Client: The target is the viral A-type inclusion protein from Cytophagia, possibly just one domain of it, and the design is a 64-residue minibinder.

Target: MKHLFFFFAVSVLIVNQGCNNKAEHDHHETEVSSDANGALYDEVMKIHDEVMPKMNDLYKTKEALKKQIADTPNITEEKRKELEDKISKIEAASKSMMVWMREFNPPADSLGDVVVKEYLEDQLETVKKVKENILEVMPAEKN

Starting design: DDDDDDDEIIDRFFELIAEFLENDDDDAFEEALQFAVEVAQKNPKLRRQFLFLARYLRQKYEEK

Predicted starting complex, target first:
């Protein structure tokens, strides 16, 4: 019920009907299966979900920087620009995840396991780049 | 223009989930989930992102 993707359930049914004709459709070019694509999908989601608490950390850091500017009436222009630059970079990194989520749209399983596999492999690389963007703007805890 | 409104909505979402992620607050989870679903229903431009975020929230809650 949860994560019971209406589209995913429909795609599974289409693939099952295709499996009835599996002997007629020989796919020599790949060893791709719906189970393997499920594993790729899960890996993409794992990276996304690993990054999401870091997005919350960035939000908190951004709010703290805004508060520092507001609470420092004698702040120099140089310091204020430094803090505003950090805020801007945090917002850009956070936006890269929001854009990624907007654009993530796996092809229907009816288009074939190879099409789905190539999309998910590309998205795995893209979500890793989003993770890198976010890690680059996270404040390092110095101990 | 639209980016400014989107930023406020996104910031509000992270404001709402902070209590859930940090304090395991079930009321905060329900409030954040309701907000994400409402954004997805009312704002076609942000729908996909907020359906994705609703999925994330449900997954995170179930892991508890």
């Amino acid at each position: 019920m949860k994560h019971l993707f209406f589209f995913f359930a429909v795609s599974v049914l289409i693939v099952n009907q295709g499996c009835n004709n599996k002997a007629e459709h020989d796919h020599h070019e790949t060893e791709v299966s719906s189970d393997a694509n499920g594993a790729l999908y899960d890996e993409v989601m794992k990276i996304h979900d690993e990054v999401m608490p870091k997005m919350n950390d960035l939000y908190k850091t951004k709010e703290a920087l805004k508060k520092q500017i507001a609470d420092t009436p004698n702040i120099t222009e140089e310091k204020r620009k430094e803090l505003e630059d950090k805020i801007s970079k945090i917002e850009a990194a956070s936006k890269s995840m929001m854009v990624w989520m907007r654009e993530f749209n796996p092809p229907a399983d009816s288009l074939g396991d190879v099409v789905v596999k190539e999309y998910l492999e590309d998205q795995l690389e893209t979500v890793k780049k989003v993770k890198e963007n976010i890690l680059e703007v996270m404040p390092a805890e110095k101990n | 223009d639209d980016d400014d409104d989107d930023d406020e909505i996104i910031d509000r979402f992270f404001e709402l989930i902070a209590e859930f992620l940090e304090n395991d607050d079930d009321d905060a989870f329900e409030e954040a989930l309701q907000f994400a679903v409402e954004v997805a229903q009312k704002n076609p431009k942000l729908r996909r992102q907020f359906l994705f975020l609703a999925r994330y929230l449900r997954q995170k809650y179930e892991e508890k």

How does it sit?

Consultant: Binder helix 1 lays F14 against target M52, M55, N56 and Y59, while its D11 and E22 pair with target K62 and K60. On helix 3, F52 nestles among target M45, H48, W100, M101 and F104, flanked by binder R48, R55 and Y56. All structures and effects here are computed predictions of the interface, not measurements.

Client: What does the first trial, D6E+Q59A, do?

Consultant: Predicted affinity is higher, so this becomes the working design. Binder position 6 has no stable target contact either way, and 59 only grazes target D49, leaving the gain unexplained.

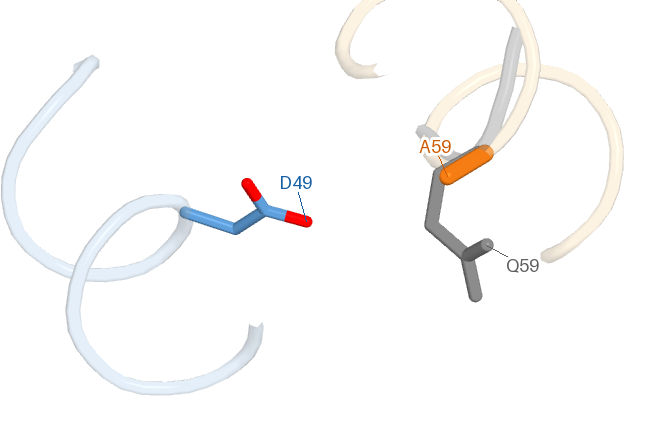
Q59A near target D49, with the old side chain gray, the new one orange and target residues blue. In every panel, a dashed line is a polar contact in that particular model; only those that persist from model to model count as bonds in the text.

Client: And F52E+R55S?

Consultant: It is predicted to bind far worse, with no reliable pose. Binder F52 loses its ring and R55 its salt bridge to target D49. A carboxylate probably suits that largely nonpolar pocket poorly.

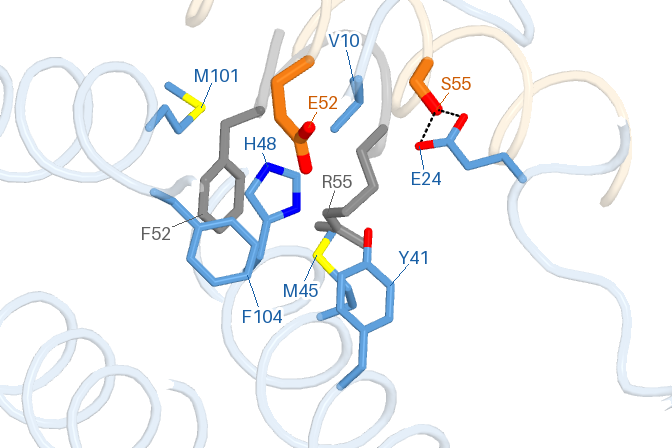
F52E+R55S, with target residues including M45, H48, M101 and F104.

Client: What about D11E+E22A+K45D?

Consultant: Predicted affinity is much lower. Binder E11 keeps the aspartate's contacts, and position 45 still just brushes target R102. A22, however, gives up a salt bridge to target K60 and a hydrogen bond to N56, a plausible cause. Binder R55 also leaves target M45.

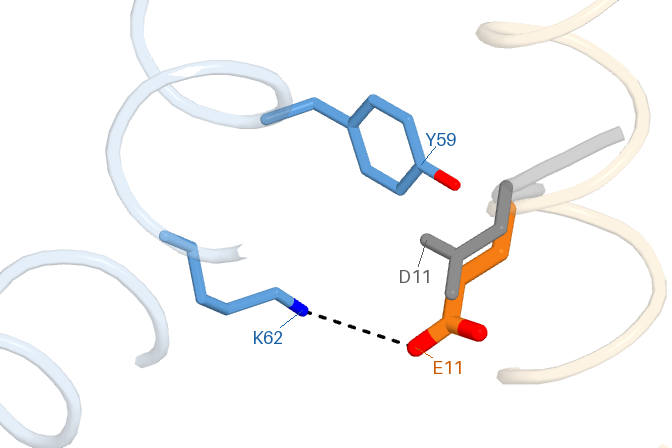
D11E beside target Y59 and K62.

Client: How does I10M+E30I fare?

Consultant: It is expected to hurt. Methionine rests on target M98 as isoleucine does, and position 30 loses only a marginal touch with target K2, so the contacts offer no clear reason.

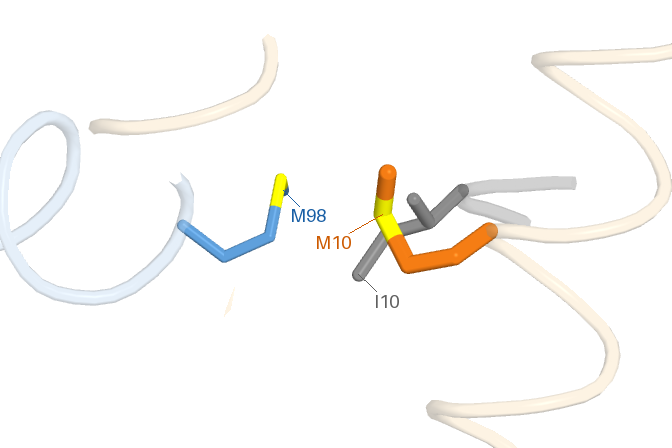
I10M beside target M98.

Client: F50Y+F52A+A54S?

Consultant: These are expected to reduce affinity sharply, and the pose becomes uncertain. Binder positions 50 and 54 have little or no target contact beforehand, so I suspect alanine is too small to replace F52.

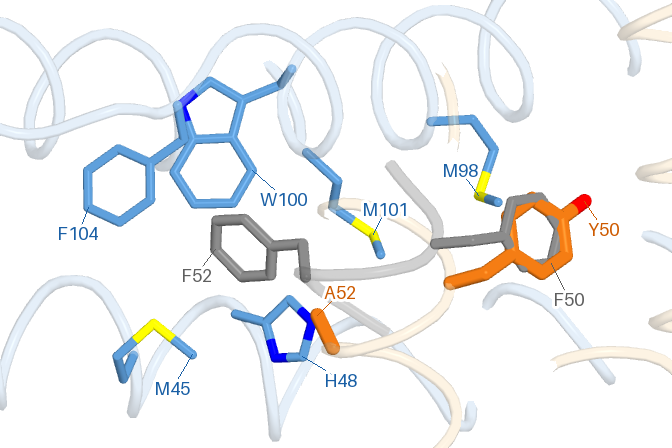
F52A and F50Y, with target M45, H48, M98, W100, M101 and F104.

Client: What happens with E22R+R48E?

Consultant: The pair is predicted to bind much worse. Binder R22 loses target K60 and N56. E48 still lies against target R102, but cannot donate arginine's hydrogen bonds to the backbone of R102 and F104. Either charge reversal could be responsible.

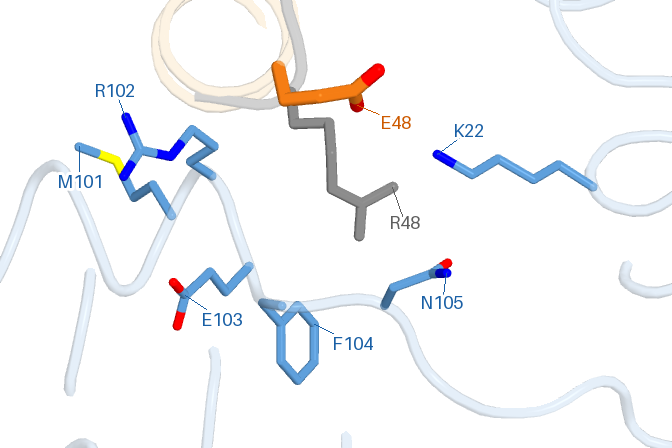
R48E with the target stretch from M101 to N105.

Client: And F52R+A59V?

Consultant: Predicted affinity is far lower, with no dependable pose. Binder position 59 is peripheral, so the likelier problem is putting a charged group where F52 meets methionines and aromatic rings.

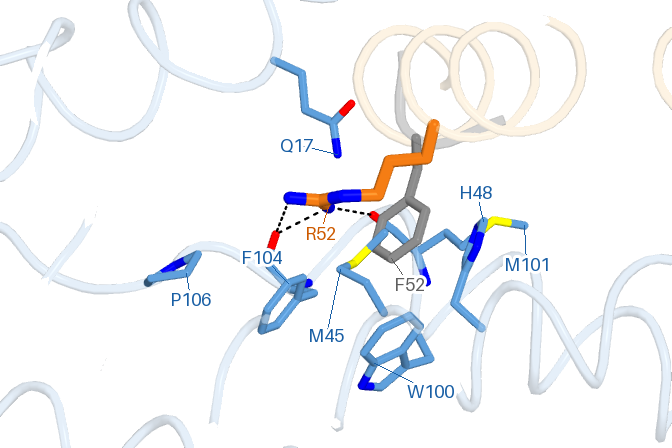
F52R, with target residues including M45, H48, W100, M101 and F104.

Client: What does K45R+F52P do?

Consultant: It is expected to hurt badly. The binder adopts another pose, where R45 merely skims target N105 and P52 retains only target M45 and F104. Proline may also distort helix 3.

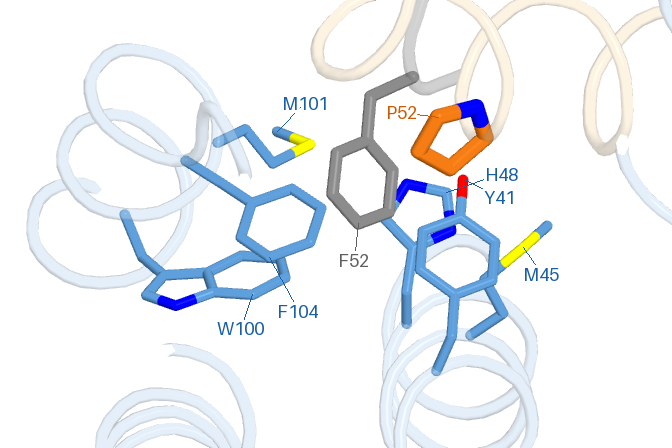
F52P with target Y41, M45, H48, W100, M101 and F104.

Client: How about Q49E+F52G?

Consultant: That is predicted to bind far worse. The pose shifts, binder E49 and E6 gain salt bridges to target R102, and binder R55 hydrogen-bonds to target H48. But G52 hardly reaches target H48 and M101, and the new bonds apparently cannot offset a vacant pocket.

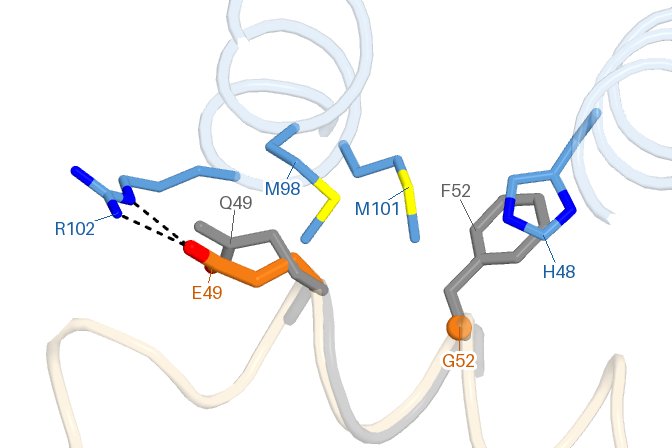
Q49E+F52G with target H48, M98, M101 and R102, the old binder overlaid on the new pose.

Client: Q41E+Y56V?

Consultant: Expect a large drop in predicted affinity. Binder position 41 stays off the target. The shorter V56 touches target H48 instead of D49 and M52, and binder R55 loses target M45 and D49. The tyrosine may both cover this patch and support its neighbor.

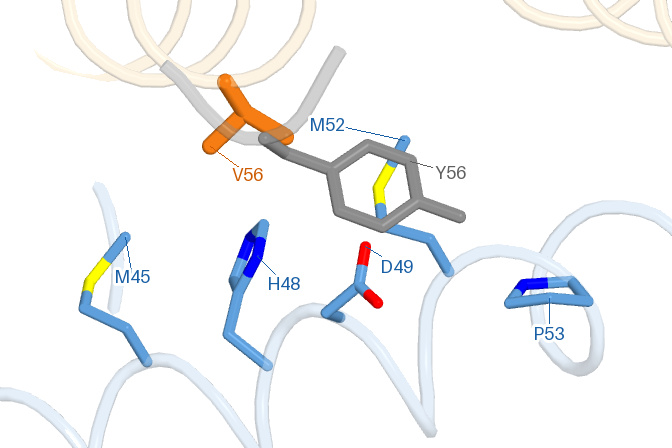
Y56V with target M45, H48, D49, M52 and P53.

Client: What comes of A18H+V37L?

Consultant: Predicted affinity is about the same, and the working design stays. Binder H18 reaches target K60 while binder E15 leaves target Y59, perhaps an even trade. Position 37 makes no lasting target contact.

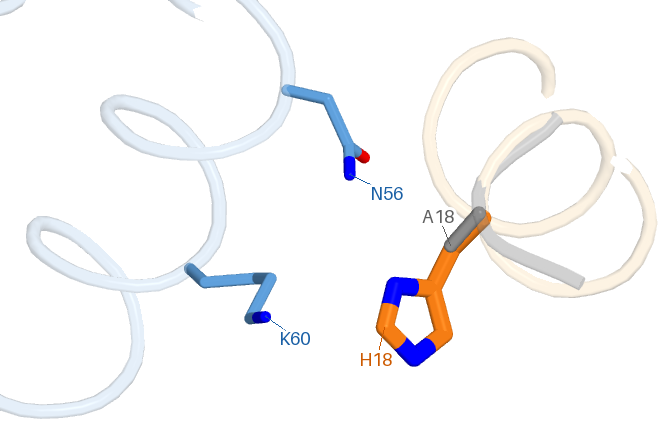
A18H near target N56 and K60.

Client: And Q41W+R55D?

Consultant: It is expected to reduce affinity greatly. The pose moves, and neither new residue holds on to the target. Aspartate gives up R55's contact with target M45 and salt bridge to D49, and may repel that acid.

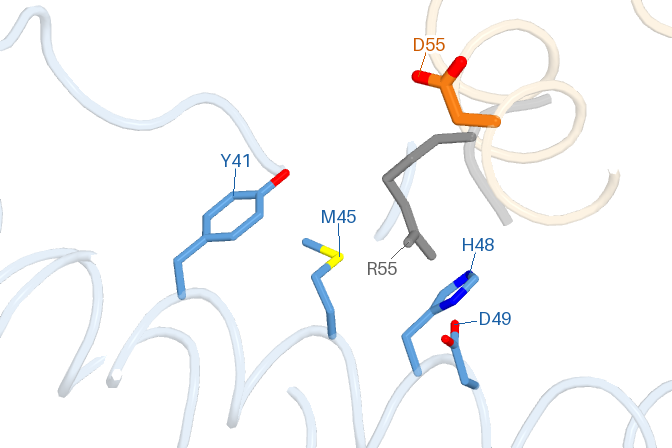
R55D with target Y41, M45, H48 and D49.

Client: What about F52W+L53Q?

Consultant: The binder is predicted to bind much worse, and no trustworthy pose emerges. Tryptophan may be too bulky for F52's pocket, while glutamine puts a polar group where L53 meets target M52 and M101. Their effects cannot be separated.

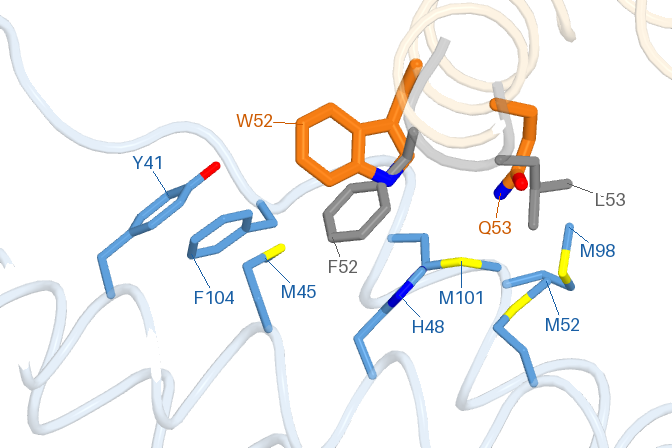
F52W+L53Q, with target residues including M45, H48, M52, M101 and F104.

Client: How does R48K+F52Y turn out?

Consultant: Predicted affinity is far lower, conservative though both substitutions are. Binder K48 keeps the backbone hydrogen bonds but stops packing against target R102 and N105. Y52 holds target M45 and F104 yet loses H48, W100 and M101, suggesting its hydroxyl fits poorly.

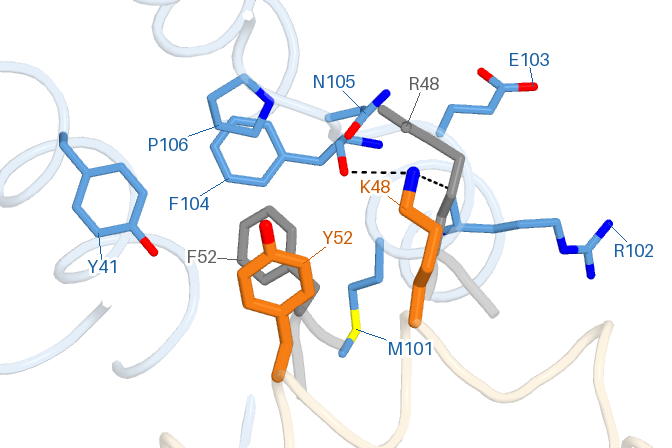
R48K+F52Y with target Y41 and the stretch from M101 to P106.

Client: L21M+F52Q?

Consultant: This is expected to hurt considerably. In a shifted pose, binder Q52 trades the ring's packing for a hydrogen bond to the backbone of target M101, probably a poor exchange. Binder M21 moves from target N56 to P53, and binder F14 loses target M52, although E6 pairs with target R102.

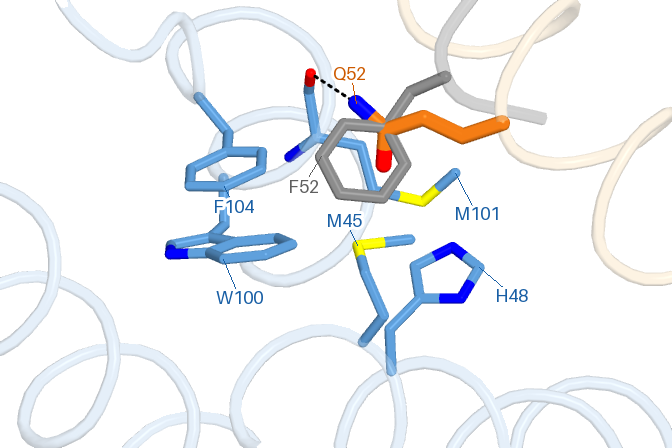
F52Q with target M45, H48, W100, M101 and F104.

Client: What does D3E+I10T+Q49E do?

Consultant: It is expected to enhance affinity, and all three enter the working design. Binder E49 and E6 form salt bridges with target R102, this time with F52 intact. Target M98 loses binder position 49 but keeps T10 and gains F50, while binder E3 grazes target K95. The charge pairing is a plausible reason, though no substitution is isolated.

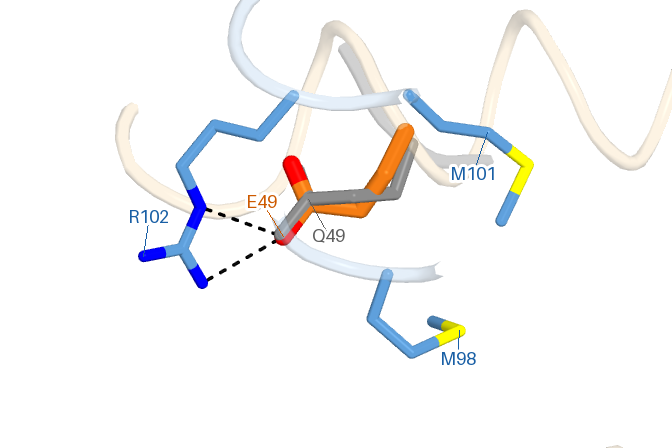
Q49E with target M98, M101 and R102.

Client: And A18S+F52L?

Consultant: Predicted affinity is essentially unchanged, so neither is kept. Binder S18 hydrogen-bonds to target N56. L52 retains target M45, M101 and F104 but not H48 or W100, and binder F14 and L53 lose target M52. Leucine seems a workable nonpolar stand-in, though the serine could be masking a cost.

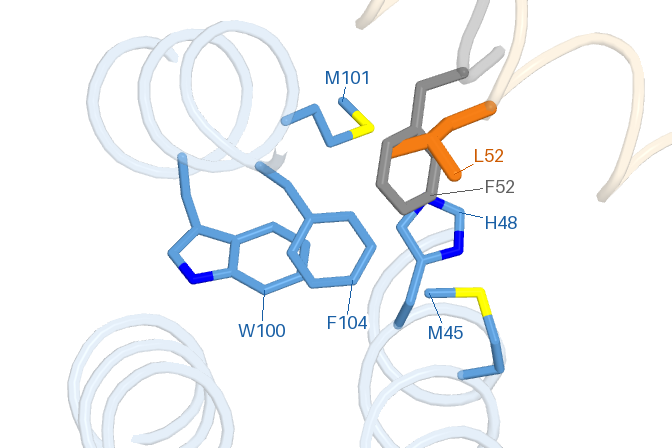
F52L with target M45, H48, W100, M101 and F104.

Client: What about A18V+F52S+Y56N?

Consultant: It is predicted to bind far worse. The pose slides, and while binder V18 meets target Y59 and K60, S52 and N56 of the binder lose touch with the target. Binder R48 drops its backbone bond to target R102, and R55 loses target M45 and D49. Removing both rings probably unseats helix 3.

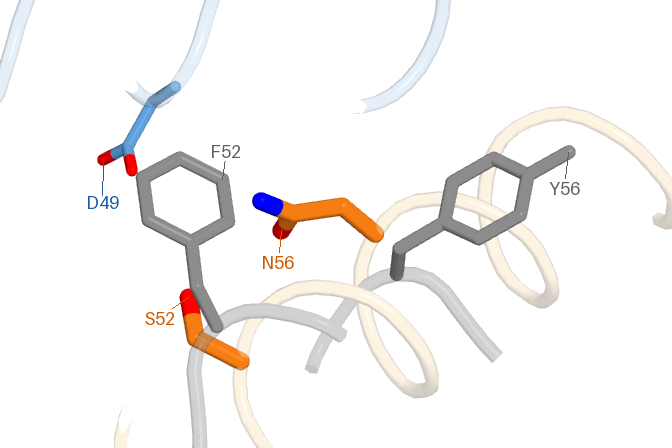
F52S and Y56N with target D49, the old binder overlaid on the new pose.

Client: How does I17A+A18S fare?

Consultant: It is expected to help, and both join the working design. Binder position 17 gives up a faint touch with target N56, while binder S18 and E22 gain hydrogen bonds to it. These may outweigh binder E15 leaving target Y59 and R55 leaving target M45, but neither substitution can take sole credit.

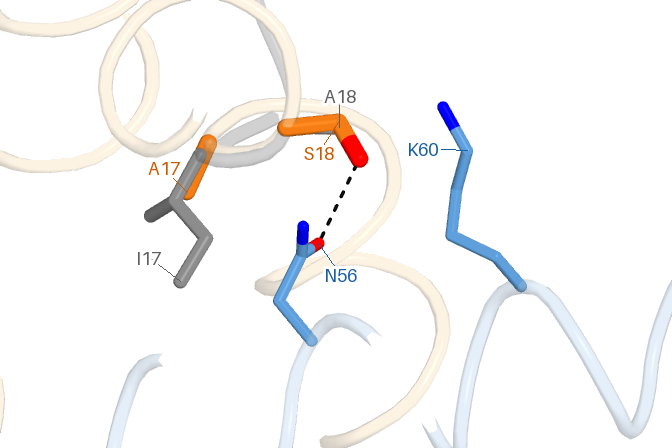
I17A+A18S near target N56 and K60.

Client: Which design is best overall?

Consultant: The one carrying D3E+D6E+I10T+I17A+A18S+Q49E+Q59A. It is predicted to bind far better than the start, with a confidently modelled interface.

Final design: DDEDDEDEITDRFFELASEFLENDDDDAFEEALQFAVEVAQKNPKLRREFLFLARYLRAKYEEK

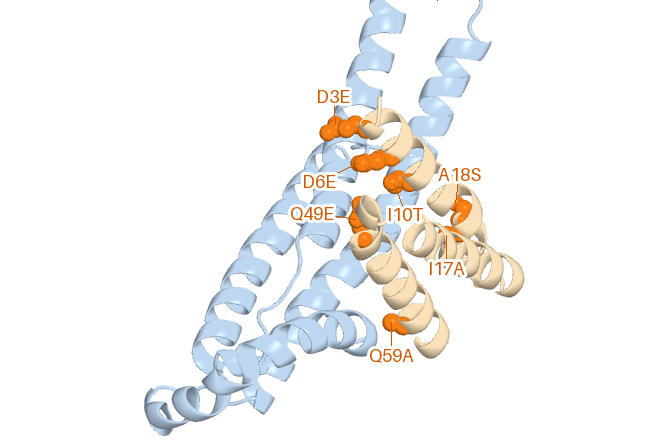
The final complex, target pale blue and binder pale orange, with side chains that differ from the start as orange spheres.

Client: So what does this target want from a binder?

Consultant: The predictions favor a medium-sized nonpolar side chain at binder position 52, among target M45, H48, W100, M101 and F104. Phenylalanine reaches them all, and leucine appears tolerable. Binder F14, L53 and Y56 extend the packing around target M52, though F14 is never varied.

Around that core, they favor complementary polar groups: binder R48 for the target backbone at R102, R55 for target D49, acids at 6 and 49 for target R102, acids at 11 and 22 for target K62 and K60, and serine at 18 for target N56.

Since substitutions come in groups, individual roles remain inferences. Still, the predictions argue against charged, polar, tiny or oversized residues or proline at binder position 52, against shrinking Y56, and against removing or reversing the charges at 22, 48 and 55. Added salt bridges appear worthwhile only while the pocket stays filled.